The target is a phage small terminase subunit from Providencia, or possibly one domain of it. The site lies toward its C-terminal end, where a helical surface rich in lysines and hydrophobic side chains runs into a loop carrying a histidine and a pair of glycines.

Target sequence: MADEVFTRTLVWHIDAGLYTEALHMAEYAIQFNLPLPDNYNRTLATVLVDEICDWSLAVKASGKEDEVTASLDDLLKLERITAQSDMPDGARAKLYKVIGLTLKNDDKQQTLALEYLQKAILIDKDIGVKKELNSYYGQCVSKKTKRLKNSNNRVAPACHGGTAIIKG

The binder is a nanobody of 118 residues, which starts as: QVKLEESGGGLVQAGGSLRLSCAASGSTDSINSNGWFRQAPGKEREFVADIVIIIDQTYYADSVKGRFTIYRDNYKNTVYLQMNSLKPEDTAVYYCNAELIRSEEEYWGQGTQVTVSS

The predicted pose of the binder on its target:
């Protein structure tokens, strides 16, 4: 009974856009395996990912960037607290996609954005990140050409986000 | 881990065609970028063409667009370069390259000579 009130309140925080608070509650609920109300057919982890990420994707698609969506910090926390949870591949790929698209907006986080977008498509080939990956790989092809032309034992960062320097 | 073996090079007259092949063996499941570079005498190695497997997308150097076509046989783990309308400027050693997904590792073949006579 108290568990039902807790998880119902958690869902209401998500609906209200209070994601930091909701994820604090979600960490407890996942740790203690608290049930959702009886009318849900999905696990708590899957519901959290679907509700939070579907809204983020809807806002990105609409172009209304002033709407409240989960922050990068909140999304990374969602990934951590659900890391051991069972969920459909489509839901987990969607989480990676949203994280990757959010990171893409920061010029300093392009390598990490690529890693998350790669994680998403490796899990679900139809998740819809080919356009974003094509942009990165097109740039990487250009960087390979520049790296080889500048054969002073210096190389551009690897296209896949690995070590930036080739020894020797 | 991954071994690349090129074939199909040779001597051809200007305006002619050749098809290069690069067979990958070993731990090939992780290959995500597979393509071709070339090096002419006295010049630096340059990019020619590439396939990125997870998005099924091809890329070409401007100097070869419309003349060269890259494609891959997924069953044979072999990448091909169809070279048409060859010019003397295409004379070079052609190297196969593969890069693994989420890894720093890249692999090179030994190269195959292409010579285009005028």
């Amino acid at each position: 009974m108290a568990d039902e009130v807790f998880t119902r309140t958690l869902v209401w925080h998500i609906d209200a856009g209070l994601y930091t608070e909701a994820l604090h509650m979600a960490e407890y609920a996942i740790q203690f395996n608290l049930p959702l109300p009886d009318n849900y057919n999905r696990t708590l982890a899957t519901v959290l990912v679907d509700e939070i990420c579907d809204w983020s994707l809807a806002v990105k698609a609409s172009g209304k960037e002033d709407e409240v969506t989960a922050s990068l910090d909140d999304l990374l926390k969602l990934e951590r607290i659900t890391a051991q949870s069972d969920m459909p591949d489509g839901a987990r790929a969607k989480l990676y996609k949203v994280i990757g698209l959010t990171l893409k907006n920061d010029d300093k986080q392009q390598t990490l954005a690529l890693e998350y977008l790669q994680k998403a498509i490796l899990i679900d080939k139809d998740i819809g990140v080919k356009k974003e990956l094509n942009s990165y790989y097109g740039q990487c092809v250009s960087k390979k050409t520049k790296r080889l032309k500048n054969s002073n034992n210096r190389v551009a960062p690897a296209c896949h986000g690995g070590t930036a320097i080739i020894k020797g | 881990q991954v071994k690349l073996e090129e074939s199909g090079g040779g001597l051809v007259q200007a305006g002619g065609s050749l098809r290069l092949s690069c067979a990958a063996s070993g731990s090939t499941d992780s290959i995500n970028s597979n393509g071709w570079f070339r090096q002419a005498p006295g010049k630096e190695r340059e990019f020619v063409a590439d396939i990125v497997i997870i998005i099924d997308q091809t890329y070409y150097a401007d100097s070869v667009k419309g003349r060269f076509t890259i494609y891959r046989d997924n069953y044979k783990n072999t990448v091909y370069l169809q070279m048409n309308s060859l010019k003397p400027e295409d004379t070079a050693v052609y190297y196969c390259n593969a890069e693994l997904i989420r890894s720093e590792e890249e692999y090179w073949g030994q190269g195959t000579q292409v010579t285009v006579s005028s």

Numbering is sequential along each chain, not by an antibody scheme; every residue named from 115 upward is the target's, and the lower numbers are the binder's. All structures and outcomes here are computed, and none has been measured.

At the outset, the binder's CDR2 lies over the target's helices around Y137, while CDR3 stretches from Q118 and L122 across to the H160 loop. Each step alters the parent, meaning the best design so far, and is compared with it.

The first step is E99P, in CDR3. Of the two designs, the parent is predicted to be the better binder. E99 forms a salt bridge with the target's K144 and both hydrogen-bonds to and rests against H160. Proline makes no lasting contact, and the binder shifts. The likely cost is giving up those polar interactions with nothing, in this setting, to replace them.

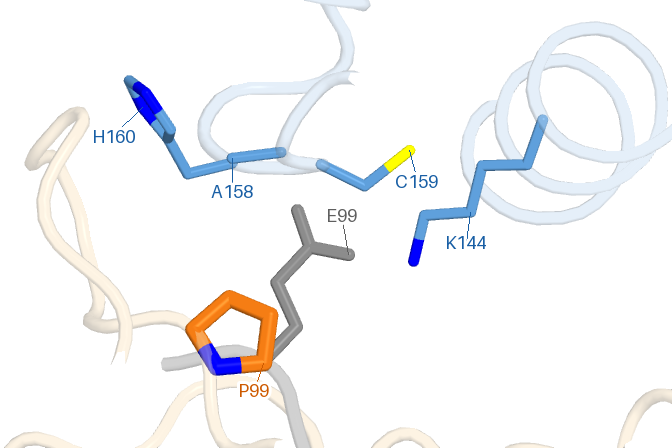
E99P beside the target's K144 and H160, with the old side chain gray, the new one orange and target residues blue. Here and below, any dashes link polar atoms that lie close in one sampled model; the text follows the consensus of the predictions, so the two can differ.

Next come V52D and I54H in CDR2, with E104Q in CDR3. Predicted affinity falls sharply, and the variant cannot be placed on the target with confidence. In the parent, V52 touches Y137, I54 touches I121 and Y137, and E104 lies against G162 and T163. Putting polar groups on a hydrophobic patch is a plausible cause, but the three substitutions cannot be separated.

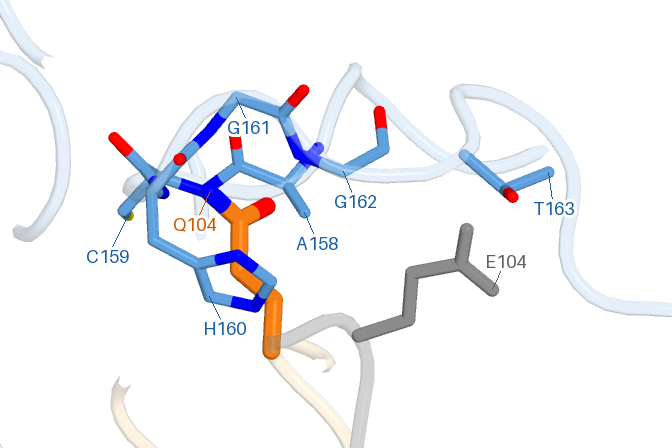
E104Q near the target's H160, G162 and T163, with the variant overlaid on the parent's pose.

The S33P variant, changed in CDR1, is expected to bind far less strongly. It has no reliable pose, although S33 only grazes the target's K144. So slight a contact cannot explain the loss; proline, which restricts the backbone and removes its amide hydrogen, may distort the loop.

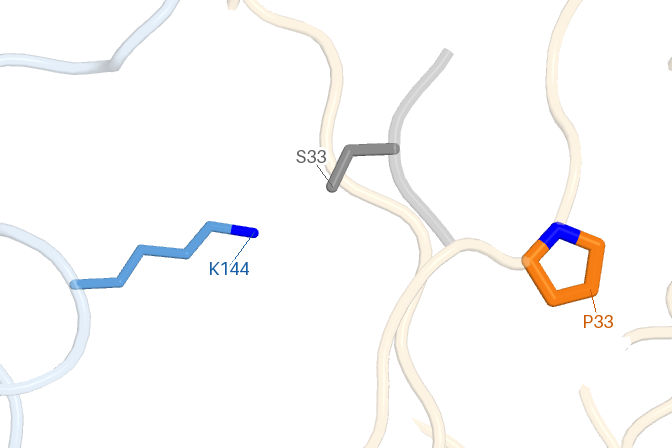
S33P and the target's K144, with the variant overlaid on the parent's pose.

L100F and E106D go in together, both in CDR3. The parent again comes out as the better predicted binder. Position 100 just brushes H160 with either side chain. E106, however, pairs with the target's R147, whereas the shorter aspartate only skims K167. Losing that salt bridge may be the cost, and new bonds from the binder's N32 to H160 and D50 to K144 do not rescue the variant.

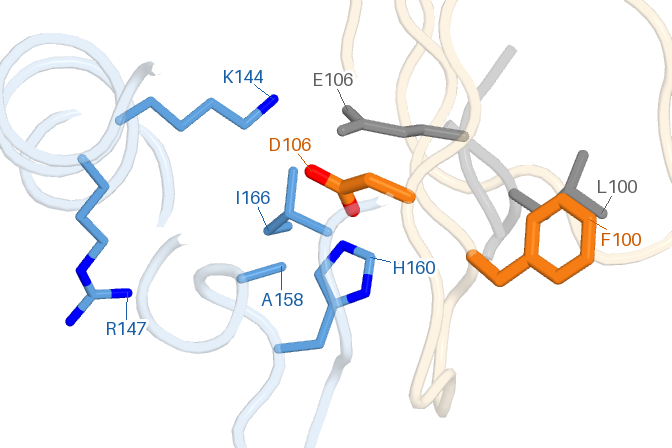
L100F and E106D among the target's K144, R147, H160 and I166.

After N34T, L100G and I101L, computed affinity is essentially unchanged. Position 34 has no persistent contact before or after, glycine at 100 stays at the fringe of H160, and leucine at 101 lies against the target's Q118 and L122 just as isoleucine does. The parent is kept.

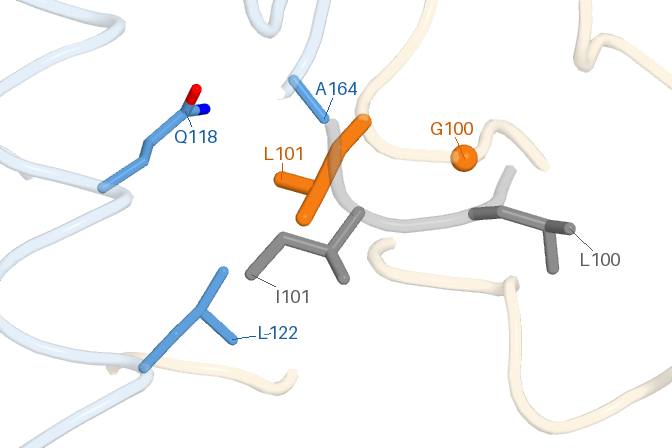
I101L and L100G with the target's Q118, L122 and A164.

A variant combining N32S, I54T and S103N is predicted to bind much more weakly. No trustworthy complex emerges. In the parent, N32 hydrogen-bonds to Y137, I54 covers I121 and Y137, and the backbone of S103 bonds to H160. Shortening the side chain at 32 or making 54 smaller and more polar could each loosen the hold on Y137, though no single substitution can be blamed.

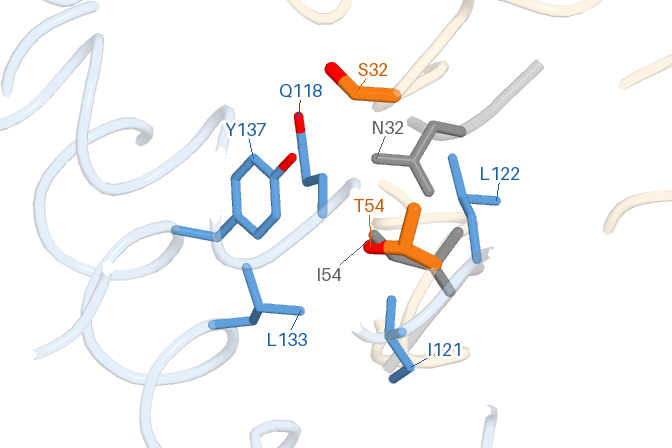
I54T and N32S near the target's I121, L122 and Y137.

With I101L on its own, neither variant nor parent is the better binder in the prediction. Both isomers lie against the target's Q118 and L122, so this spot seems indifferent to where the side chain branches. The parent stays.

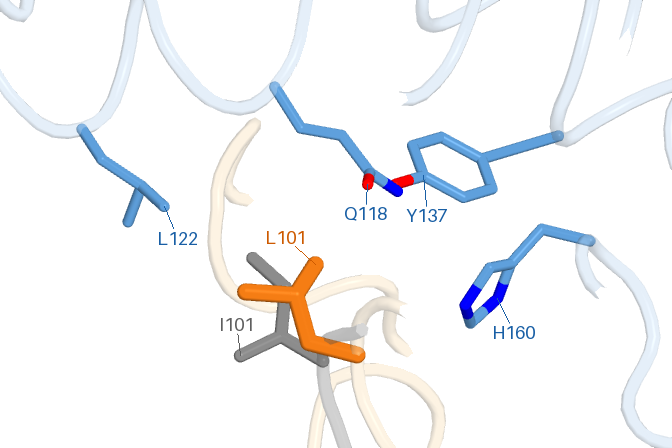
I101L with the target's Q118, L122, Y137 and H160.

The same position then takes I101P. Modelled affinity drops steeply, and the binder's placement becomes uncertain. Proline is also nonpolar, but it probably cannot reach Q118 and L122 as isoleucine and leucine do, and it may bend CDR3 out of shape.

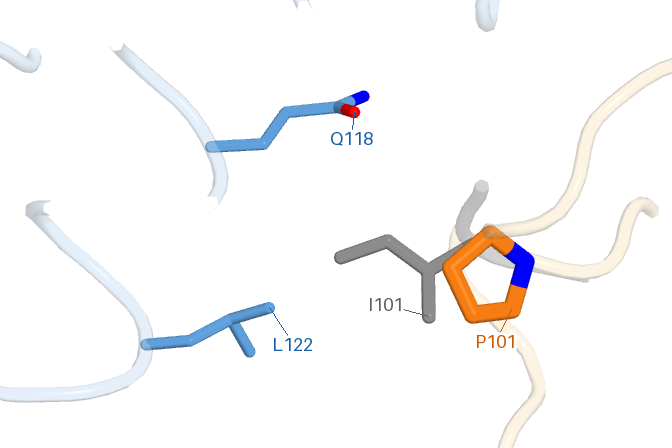
I101P by the target's Q118 and L122, with the variant overlaid on the parent's pose.

The L100T variant should, by the prediction, bind about as strongly as the parent. Threonine, like leucine, makes only a glancing contact with the target's H160. Together with the earlier glycine, this suggests that the side chain at 100 contributes little, and the substitution is not retained.

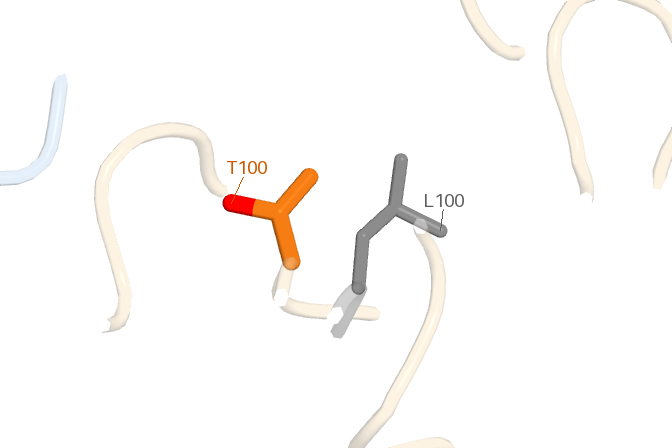
L100T, with no target residue near enough to be drawn.

The next step is R102F, also in CDR3. Here the better predicted binder is the variant. Arginine lies against the target's Q118 and K119; phenylalanine keeps those contacts and extends them to E115 and L122. The ring presumably suits the leucine and the aliphatic stems of the polar residues, while removing a positive charge from beside a lysine. This variant becomes the parent.

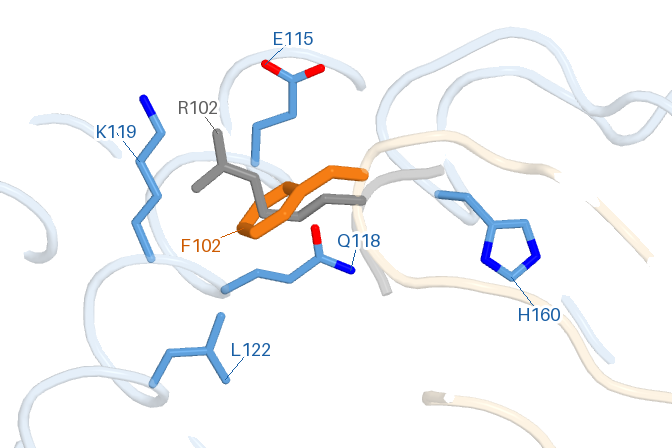
R102F against the target's E115, Q118, K119 and L122.

Y59E in CDR2 is paired with Y107G in CDR3. Predicted affinity is greatly reduced, with no dependable pose. Y59 hydrogen-bonds to the target's N134 and spreads its ring over Y137, G138 and V141, a largely nonpolar surface that a carboxylate would cover poorly. Y107 has no stable target contact, but glycine there could loosen the binder's own structure, so either substitution may be responsible.

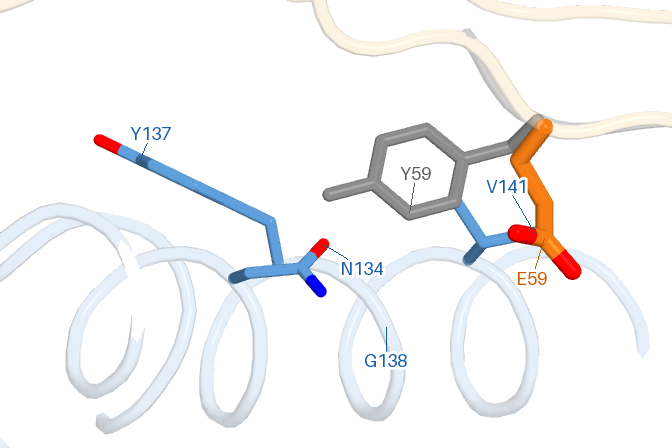
Y59E near the target's N134, Y137, G138 and V141, with the variant overlaid on the parent's pose.

The variant carrying N32V, F102D and E104D is expected to bind far more weakly. It too lacks a credible pose. Valine cannot make the side-chain hydrogen bond from 32 to Y137, aspartate replaces the ring at 102 with a small charge near the target's E115, and position 104, which touches H160 in this parent, is shortened. Any of these could contribute.

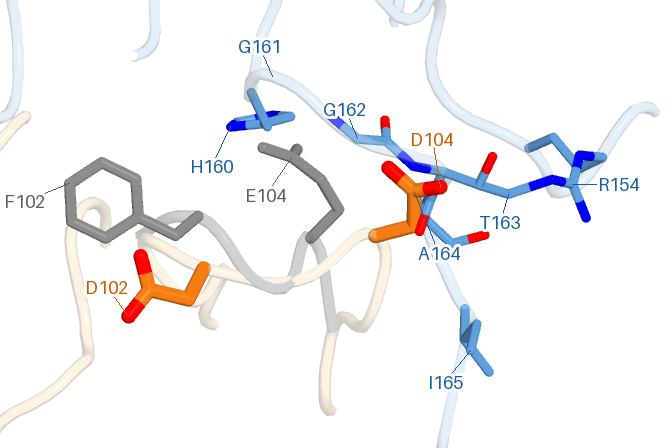
E104D and F102D with the target's R154 and the stretch from H160 to I165, the variant overlaid on the parent's pose.

N32D, E99P and I101L are then made together. Between variant and parent, the prediction favors the variant. D32 keeps the hydrogen bond to Y137 and now also presses against it. P99 gives up the K144 salt bridge but settles on H160, and L101 keeps Q118 and L122. The binder shifts, bringing its I54 onto L122 and taking its R45 off L148.

Proline at 99 was unfavorable alone, so its effect apparently depends on its surroundings, perhaps on D32 or F102. No one substitution can claim the gain, and all three are carried forward.

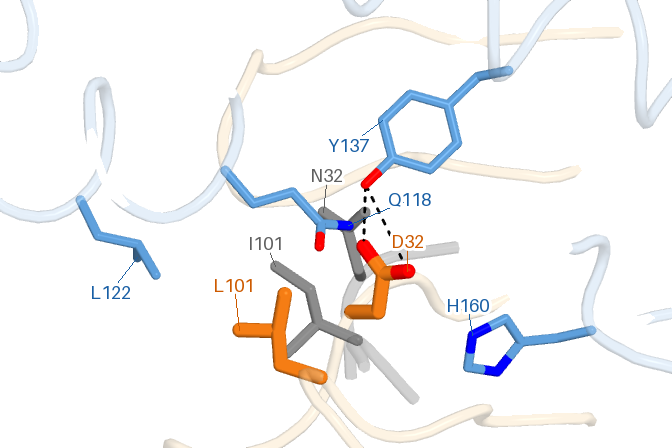
N32D and I101L with the target's Q118, L122, Y137 and H160.

With N34I in CDR1 and Y59F in CDR2, computed affinity improves. Phenylalanine loses the hydrogen bond to the target's N134 but still covers Y137, G138 and V141, which suggests that the ring matters more than the hydroxyl. Position 34 still makes no sustained contact, so any effect there is likely indirect. Farther away, the binder's E106 gains hydrogen bonds to the backbone and side chain of T163. Both substitutions pass into the new parent, with the credit unresolved.

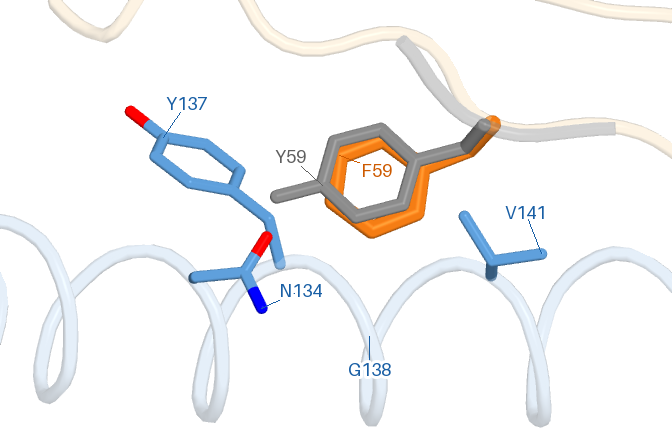
Y59F over the target's N134, Y137, G138 and V141.

The F102R variant, which restores the original arginine, is predicted to bind far less strongly. Arginine touches E115 and K119 but loses Q118 and L122, and its charge sits close to that of K119. The binder moves, its D32 picking up H160 while its E106 lets go of T163. Having seen this exchange alone in both directions, we can reasonably infer that the patch prefers a neutral ring to a cation.

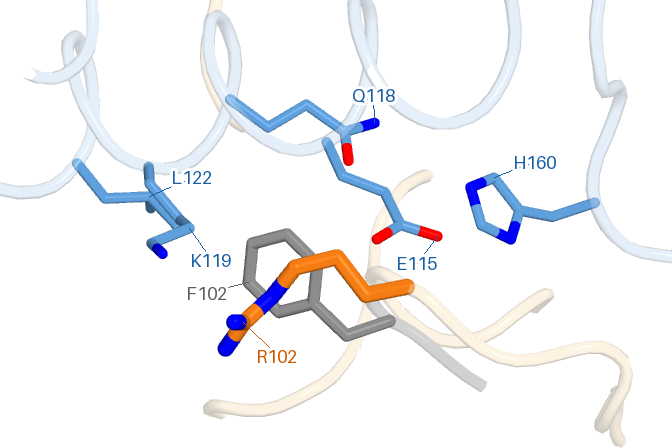
F102R beside the target's E115, Q118, K119 and L122.

D32N, F59Y and P99E return three positions to their starting residues. Of the two, the parent is the better binder as modelled. Y59 regains its hydrogen bond to N134 and E99 its salt bridge to K144, but N32 keeps only the hydrogen bond to Y137, and position 99 leaves H160 and G161. As the pose shifts, E106 loses contacts along G161 to T163. The fit against that target loop seems worth more than the restored polar pairs.

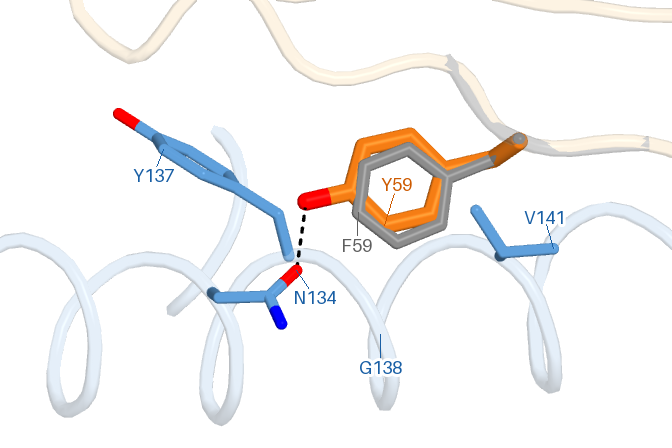
F59Y with the target's N134, Y137, G138 and V141, the parent overlaid on the variant's pose.

Another set of reversions combines F59Y, L101I and F102R. Expected affinity is much reduced, and no convincing pose is found. In the parent, F59 covers Y137, G138 and V141, while L101 and F102 share Q118 and L122. F102R was very costly alone and is the likeliest cause, since isoleucine and leucine at 101 were interchangeable earlier; a contribution from F59Y cannot be excluded.

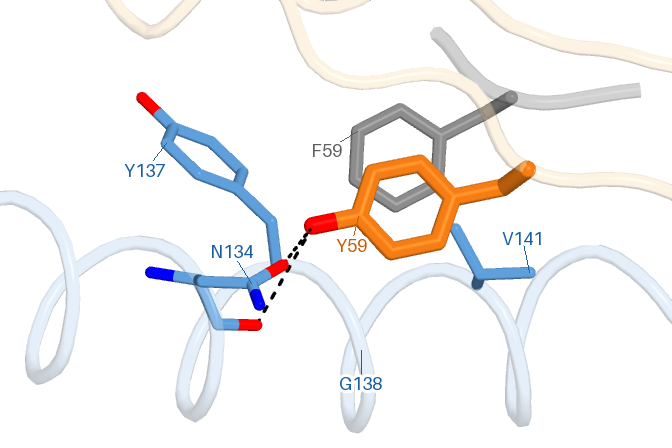
F59Y near the target's N134, Y137, G138 and V141.

The best design overall is therefore the parent reached with N34I and Y59F, which also carries N32D, E99P, I101L and R102F. It is predicted to bind far better than the starting nanobody, and its interface is modelled with confidence.

Its sequence is: QVKLEESGGGLVQAGGSLRLSCAASGSTDSIDSIGWFRQAPGKEREFVADIVIIIDQTFYADSVKGRFTIYRDNYKNTVYLQMNSLKPEDTAVYYCNAPLLFSEEEYWGQGTQVTVSS

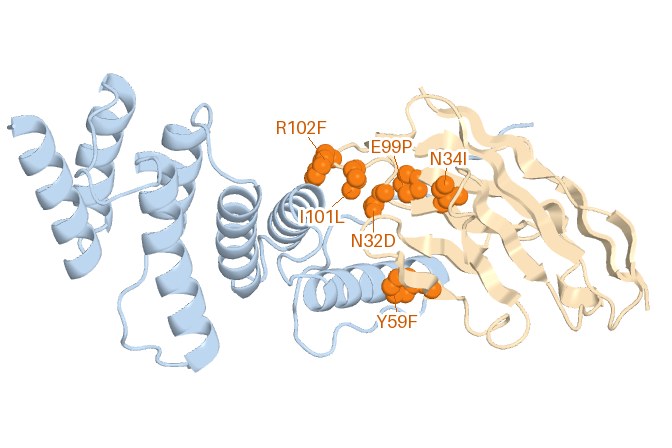
The whole final complex, with the target pale blue, the binder pale orange and side chains that differ from the start as orange spheres.

What the predictions favor against this target is nonpolar coverage of the helices, combined with hydrogen bonds to the loop's backbone. The clearest preference is for phenylalanine at binder position 102, across the target's E115, Q118, K119 and L122, with leucine or isoleucine beside it at 101. Around the target's Y137, the favored design has aliphatic side chains at 52, 54 and 55, an aromatic ring at 59 and a hydrogen-bonding aspartate at 32, though none of these was tested alone.

At the target's loop, P99 rests on H160 and G161, the backbone of S103 bonds to H160, and E106 bonds to the backbone from G161 to A164. The binder's F37, Y95 and W108 add aromatic contacts at G162 and I166, while its acidic D50, E44 and D62 pair with the target's K144, K146 and R147 respectively. Position 100 appears to tolerate smaller side chains.

The predictions argue against arginine at 102 and proline at 33 or 101, and support proline at 99 only alongside the other substitutions. Less certainly, since these came in combinations, they also disfavor polar replacements at 52 and 54, an acid at 59 or 102, and a shorter side chain at 106.